Designing a minibinder against a STAS/SEC14 domain protein

The target is a STAS/SEC14 domain-containing protein from Catalimonadaceae.

Target sequence: MENTRIDWVQIDDADCLKFTFKDIFTHKEAMIASQEWKSSFQERVNNRFVVIFDAKAMKNYEPLARSVWQKTMTELKGQIESIWLVTDSKIIAAGAKIMSVFTSFNIKTVSAEENIILKKNSMAA

Starting binder: NPNRVATPAEVRQLGELLASTAREVTTVEQIERLLEVARDIYPELPPALRRQIEAFRARLRRMRAQ

All structures and binding outcomes here are predicted, and none has been measured.

1. We begin with Leu34Lys, in the binder's second helix, where the leucine rests against the target's Phe102. This replacement is predicted to weaken binding greatly, so the starting design remains our template, the best design so far. The variant cannot be placed on the target with confidence. A likely reason is that lysine brings a charge into a nonpolar contact, where it must give up water for little in return.

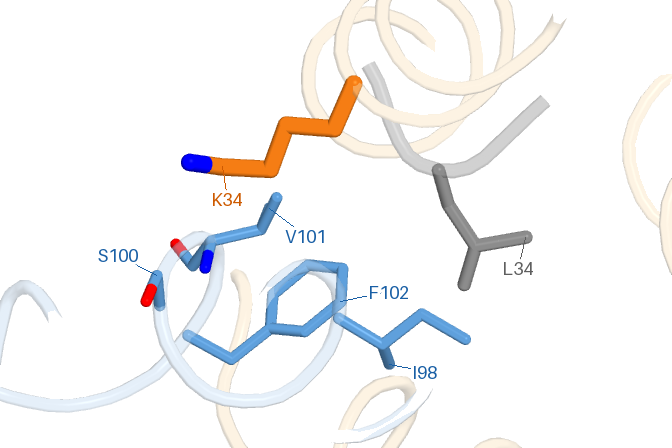
Leu34Lys overlaid on the template's pose, with the old side chain gray, the new one orange, and target residues Ile98, Ser100, Val101 and Phe102 blue. Dashes in these pictures mark polar contacts in a single prediction; the description keeps to bonds found in a majority of the models.

2. Next is Arg4Lys, in the binder's opening loop, where the arginine grazes the target's Asp88 and Ser89. It is predicted to strengthen binding, and Lys4 enters the template. The lysine has no stable partner on the target, but the binder's Arg33 gains hydrogen bonds to target Asn106 and the backbone of Val101 and Thr103. The benefit may therefore be indirect.

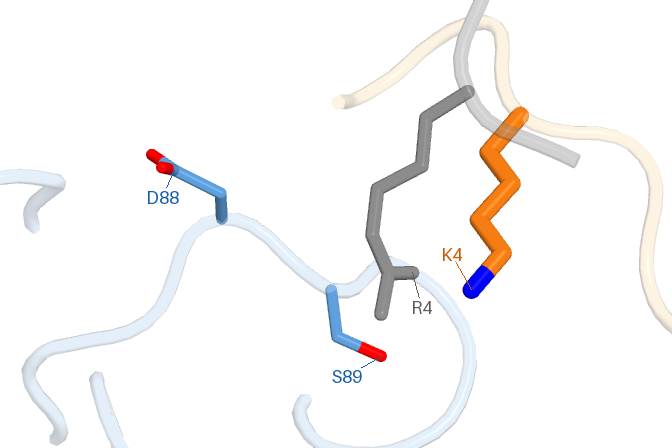
Arg4Lys beside the target's Asp88 and Ser89.

3. Glu10Val/Leu18Thr alters the first helix. In the template, Glu10 only brushes the target's Ile91, while Leu18 lies against target Ile98. Predicted binding is far weaker, and neither replacement is kept. No reliable bound arrangement emerges. Threonine may cover Ile98 poorly, and both new residues branch at the beta carbon, which helices tend to disfavor, but we cannot separate their effects.

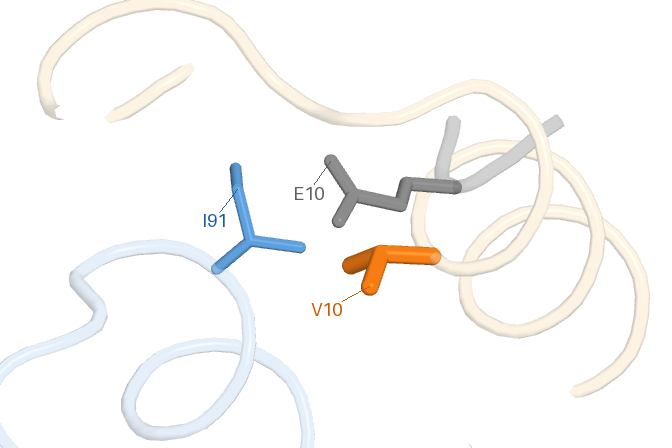
Glu10Val with the target's Ile91.

4. Leu45Phe enlarges a residue in the loop after the binder's second helix, where the leucine makes no lasting target contact. The change is predicted to weaken binding, so the template stands. The ring finds no partner either, and although binder Gln13 gains a hydrogen bond to target Asn60, binder Arg33 loses those to target Val101, Thr103 and Asn106. In this setting, the extra bulk seems to disturb the fit elsewhere.

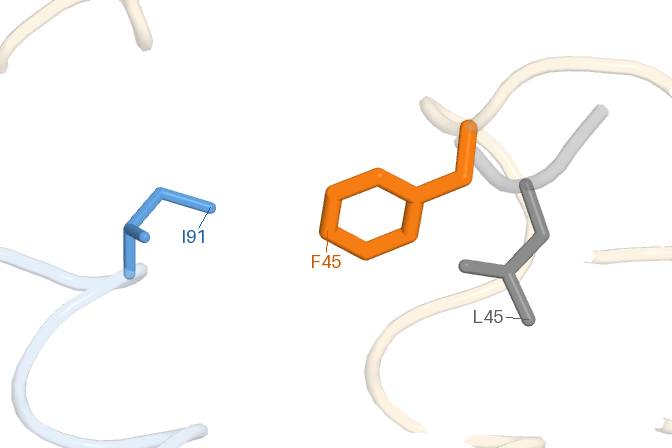
Leu45Phe with the target's Ile91.

5. Asn3Ser/Tyr42Glu changes the opening loop and the second helix, at positions with no steady hold on the target. Predicted binding stays about the same, and we keep the template. The binder's Ser3 now skims target Lys90 and its Glu44 settles against that lysine, while its Arg33 gives up some hydrogen bonds to the target backbone. These gains and losses may cancel.

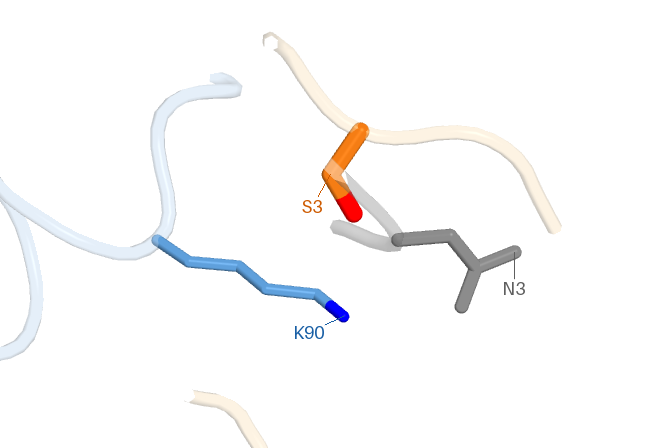
Asn3Ser near the target's Lys90.

6. Now consider Arg33Met, in the second helix. The arginine leans on target Val101 and hydrogen bonds to the backbone of Ser100, Val101, Thr103 and Phe105, as well as to the Ser100 and Asn106 side chains. Methionine is predicted to weaken binding and is set aside. It preserves the packing against Val101 but cannot donate hydrogen bonds as a guanidinium group does, which probably accounts for the loss.

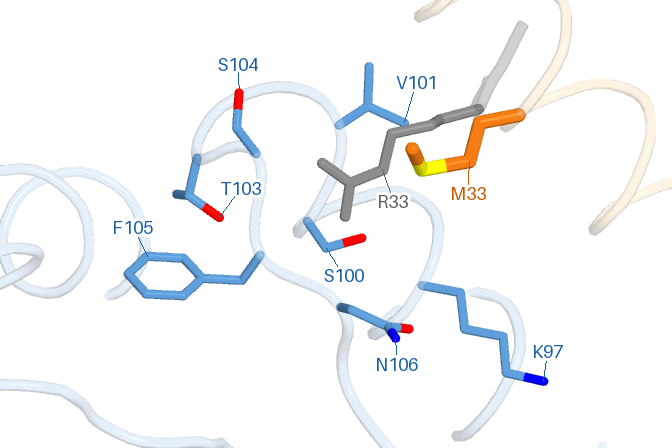
Arg33Met with target residues including Ser100, Val101, Thr103, Phe105 and Asn106.

7. Asn1His/Arg33Leu replaces that same hydrogen-bonding arginine along with the binder's first residue, which just reaches target Asp88. The prediction is much weaker binding, and the template is unchanged. His1 packs against Asp88 and Leu33 against target Val101, but the arginine's polar network is gone. That plausibly contributes, though we cannot say which replacement makes this drop so steep.

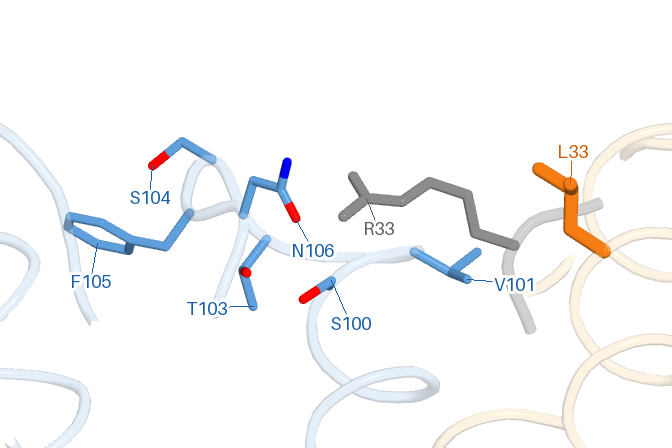
Arg33Leu alongside the target stretch from Ser100 to Asn106.

8. With Thr21Asn we return to the first helix, where the threonine touches the target's Ile98 and Phe102. Binding is predicted to weaken, so Thr21 stays. Asparagine holds on to Phe102 alone, and binder Arg33 loses its hydrogen bonds to the backbone of target Ser100 and Val101. Threonine's methyl group probably suits this nonpolar patch better than an amide does.

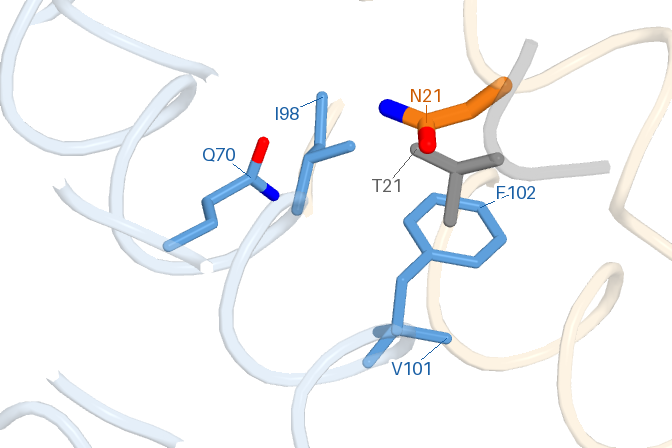
Thr21Asn with the target's Gln70, Ile98, Val101 and Phe102.

9. Glu10Asp keeps the charge but shortens a binder side chain that lightly touches target Ile91. This variant is predicted to weaken binding and is dropped. Aspartate actually packs more fully against Ile91, so the contacts do not explain the result. Its lower preference for helices is one possibility.

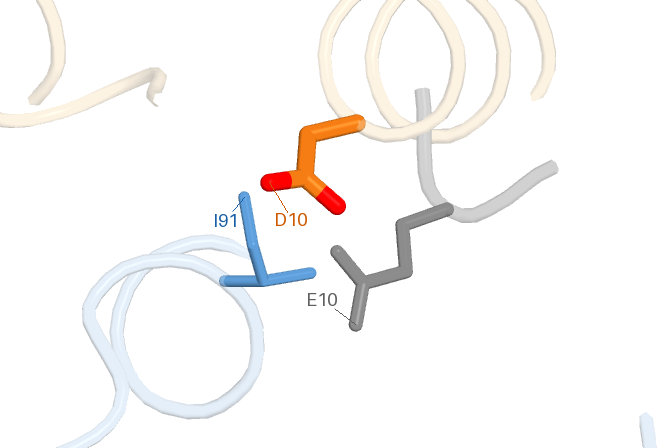
Glu10Asp next to the target's Ile91.

10. In Leu17Met/Val25Phe, the old leucine of the first helix contacts target Arg66, Gly95, Ile98 and Met99, and the valine in the following loop meets target Phe102. Together the replacements are predicted to weaken binding sharply, and both are discarded. Phe25 reaches target Val101 as well as Phe102, but Met17 keeps only Gly95 and Met99, and binder Thr21 also leaves Ile98. Poorer coverage of Ile98 may matter, whichever replacement causes it.

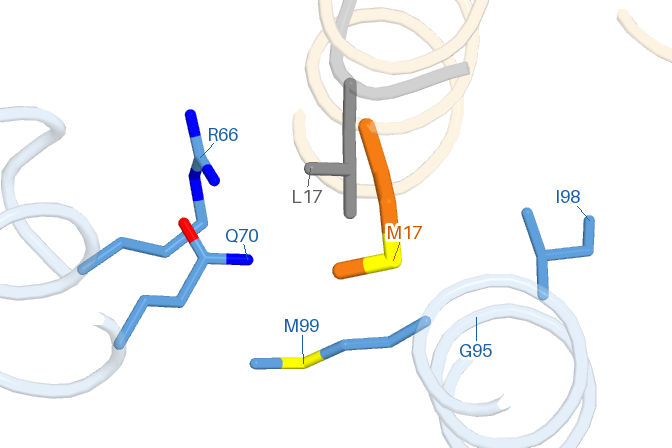
Leu17Met with the target's Arg66, Gln70, Gly95, Ile98 and Met99.

11. Leu14Ile moves a branch point in a first-helix side chain that sits against target Ile91 and Ala94. Predicted binding falls steeply, and the template keeps its leucine. Isoleucine retains Ile91 but loses Ala94, while the binder's Leu18 and Thr21 both come away from target Ile98. Branching close to the backbone may change how the whole helix seats, even with size and hydrophobicity conserved.

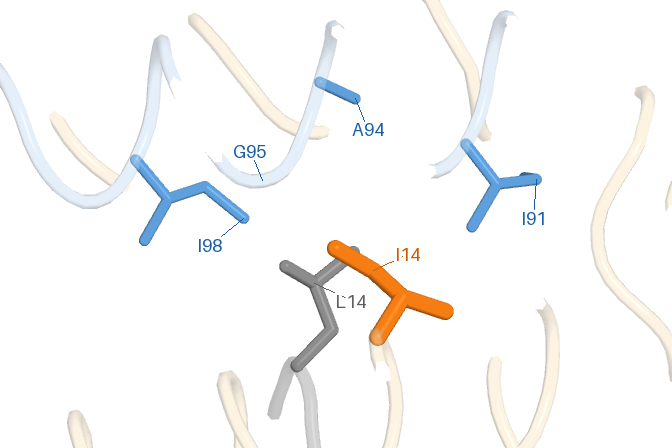
Leu14Ile with the target's Ile91, Ala94, Gly95 and Ile98.

12. Ala22Leu/Tyr42Glu changes a residue in each of the first two helices, neither in stable contact with the target. The pair is predicted to strengthen binding, and both join Lys4 in the template. The new side chains also stay off the target, but the binder's Val25 and Gln30 gain contact with target Val101, while its Leu17 loses target Gly95. An adjustment within the binder seems plausible. Tyr42Glu made little difference alongside Asn3Ser, but that does not isolate Leu22 as the cause.

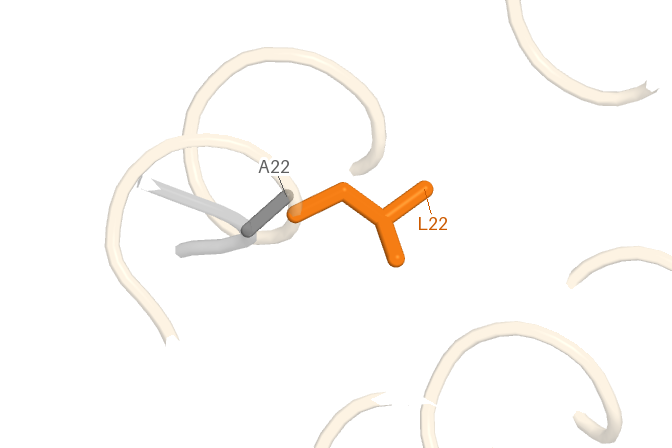
Ala22Leu, with no target residue near enough to be drawn.

13. Arg33Thr puts a short polar residue where arginine packs against target Val101 and hydrogen bonds to Asn106 and the nearby target backbone. The result is weaker predicted binding, so Arg33 remains. Threonine touches target Lys97 and Val101 without making those hydrogen bonds, and binder Val25 loses target Val101 and Phe102. Taken with methionine and leucine, this suggests the position needs both reach and hydrogen-bond donors.

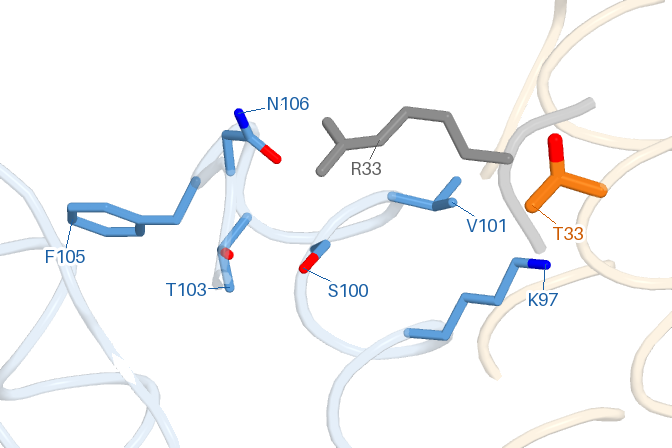
Arg33Thr with target residues including Lys97, Ser100, Val101 and Asn106.

14. Ala6Pro/Glu24Leu replaces a loop alanine resting on target Ile91 and a first-helix glutamate at the edge of target Phe102. The combination is predicted to weaken binding and is not carried forward. Pro6 keeps the Ile91 contact and Leu24 packs against Phe102, yet binder Arg33 loses its hydrogen bonds to the backbone of target Ser100 and Val101. The added nonpolar contact apparently fails to make up for losses elsewhere.

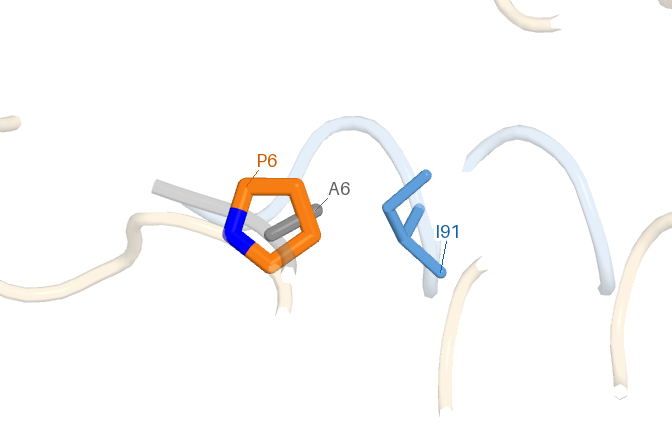
Ala6Pro beside the target's Ile91.

15. Next comes Lys4Tyr/Asp40Asn. In the current template, Lys4 lies against target Asp88, and Asp40 makes glancing contact with target Lys90 and Lys97. Binding is predicted to be essentially unchanged, and the template stays. Tyr4 spans target Asp88 and Ser89, while Asn40 has no persistent partner. These contacts may be peripheral, or the replacements may offset each other.

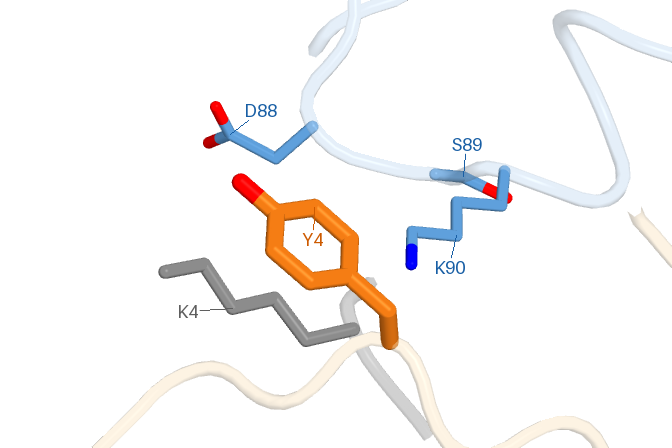
Lys4Tyr with the target's Asp88, Ser89 and Lys90.

16. Val11Glu/Leu45Phe changes a first-helix valine that grazes target Ile91 and the loop leucine that still lacks a steady target contact. This pair is predicted to strengthen binding greatly, and both enter the template. The binder shifts, with Phe45 against target Lys90 and Ile91 and Glu11 making no stable contact. Binder Gln13 trades its backbone hydrogen bond from target Tyr61 to Lys59. The ring plausibly suits the isoleucine and the lysine's hydrocarbon stem. Since Leu45Phe alone was unfavorable earlier, its value seems to depend on Glu11, on the intervening Leu22 and Glu42, or on their combination.

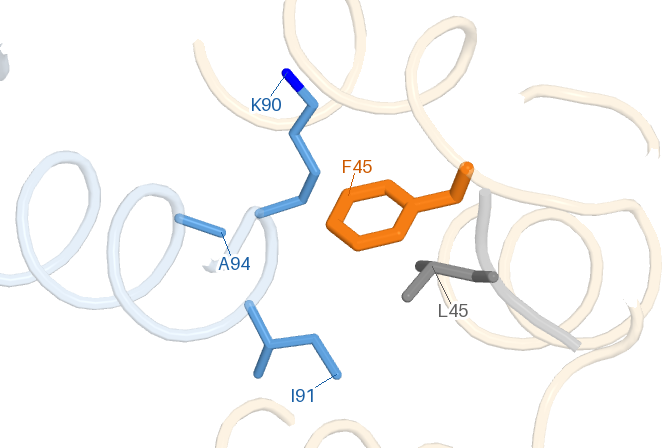
Leu45Phe with the target's Lys90, Ile91 and Ala94, the old binder overlaid on the new pose.

17. Leu34Pro replaces a second-helix leucine now nestled among target Ile98, Val101 and Phe102. A large loss of binding is predicted, and Leu34 is retained. The variant has no dependable placement on the target. Proline removes much of the nonpolar reach and probably distorts the helix. As with lysine, the result suggests that this site relies on leucine's hydrophobic fit.

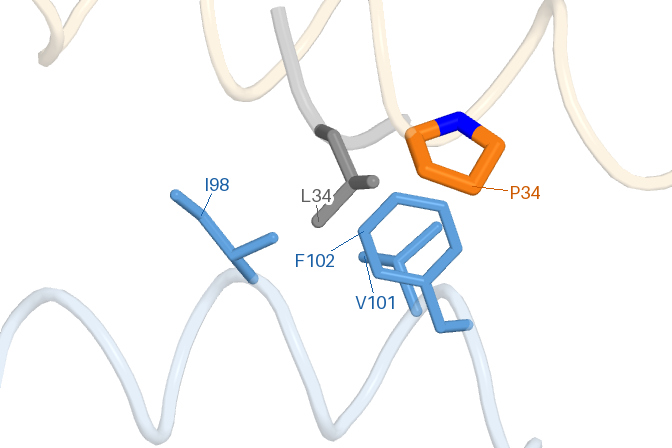
Leu34Pro with the target's Ile98, Val101 and Phe102.

18. Phe45Val/Leu49Met replaces the ring lying on target Lys90 and Ile91, together with a third-helix leucine that only skims Ile91. The variant is predicted to weaken binding severely, and the template holds. Neither new residue keeps a steady target contact, the binder shifts, and its Gln13 loses the hydrogen bond to target Lys59. Valine is probably too short to stand in for the ring, although Met49 may share responsibility.

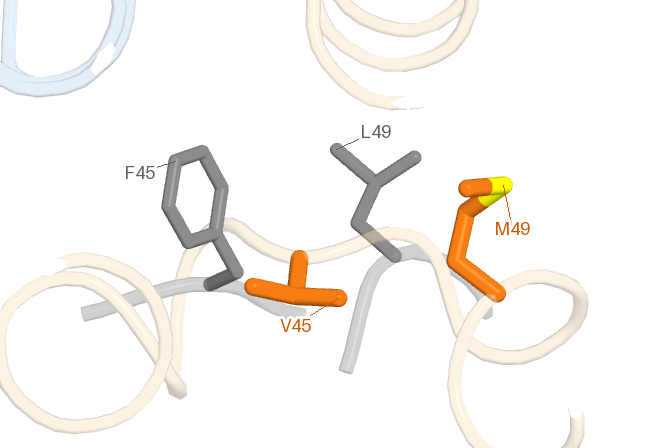
Phe45Val/Leu49Met with the old binder overlaid on the new pose and no target residue near enough to be drawn.

The best design overall is variant 16, which carries Arg4Lys/Val11Glu/Ala22Leu/Tyr42Glu/Leu45Phe. It is predicted to bind far more strongly than the starting design, with a confidently modelled interface.

Final binder: NPNKVATPAEERQLGELLASTLREVTTVEQIERLLEVARDIEPEFPPALRRQIEAFRARLRRMRAQ

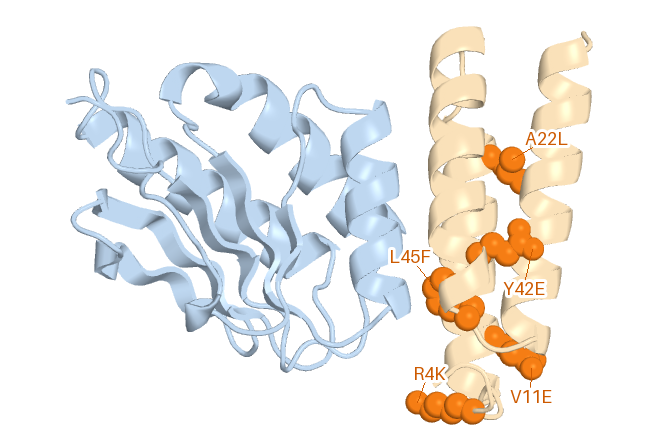
The whole final complex, with the target pale blue, the binder pale orange and the side chains that differ from the start as orange spheres.

So what does this target want? The predictions favor close nonpolar coverage of its helix from Lys90 to Phe102. On the binder, that means Leu14 against target Ile91, Leu17 over Ala94, Gly95 and Ile98, and Thr21 and Leu34 against Ile98 and Phe102. An aromatic ring at binder position 45 extends the coverage to target Lys90 and Ile91, provided the surrounding sequence lets it reach them.

Around this core, the predictions favor a long hydrogen-bond donor, arginine, at binder position 33, facing the backbone of target Ser100 and Val101. The final model also has hydrogen bonds from binder Gln13 to the target's Lys59 backbone and from binder Ser20 to target Arg66, plus a salt bridge between binder Glu24 and Arg66, though no variant isolates their worth.

The predictions disfavor lysine or proline at binder position 34, isoleucine at 14, asparagine at 21, aspartate at 10, and short or nonpolar side chains at 33. Positions away from the interface can help too, so judge each replacement by whether the whole binder keeps its nonpolar fit and the hydrogen bonds around it.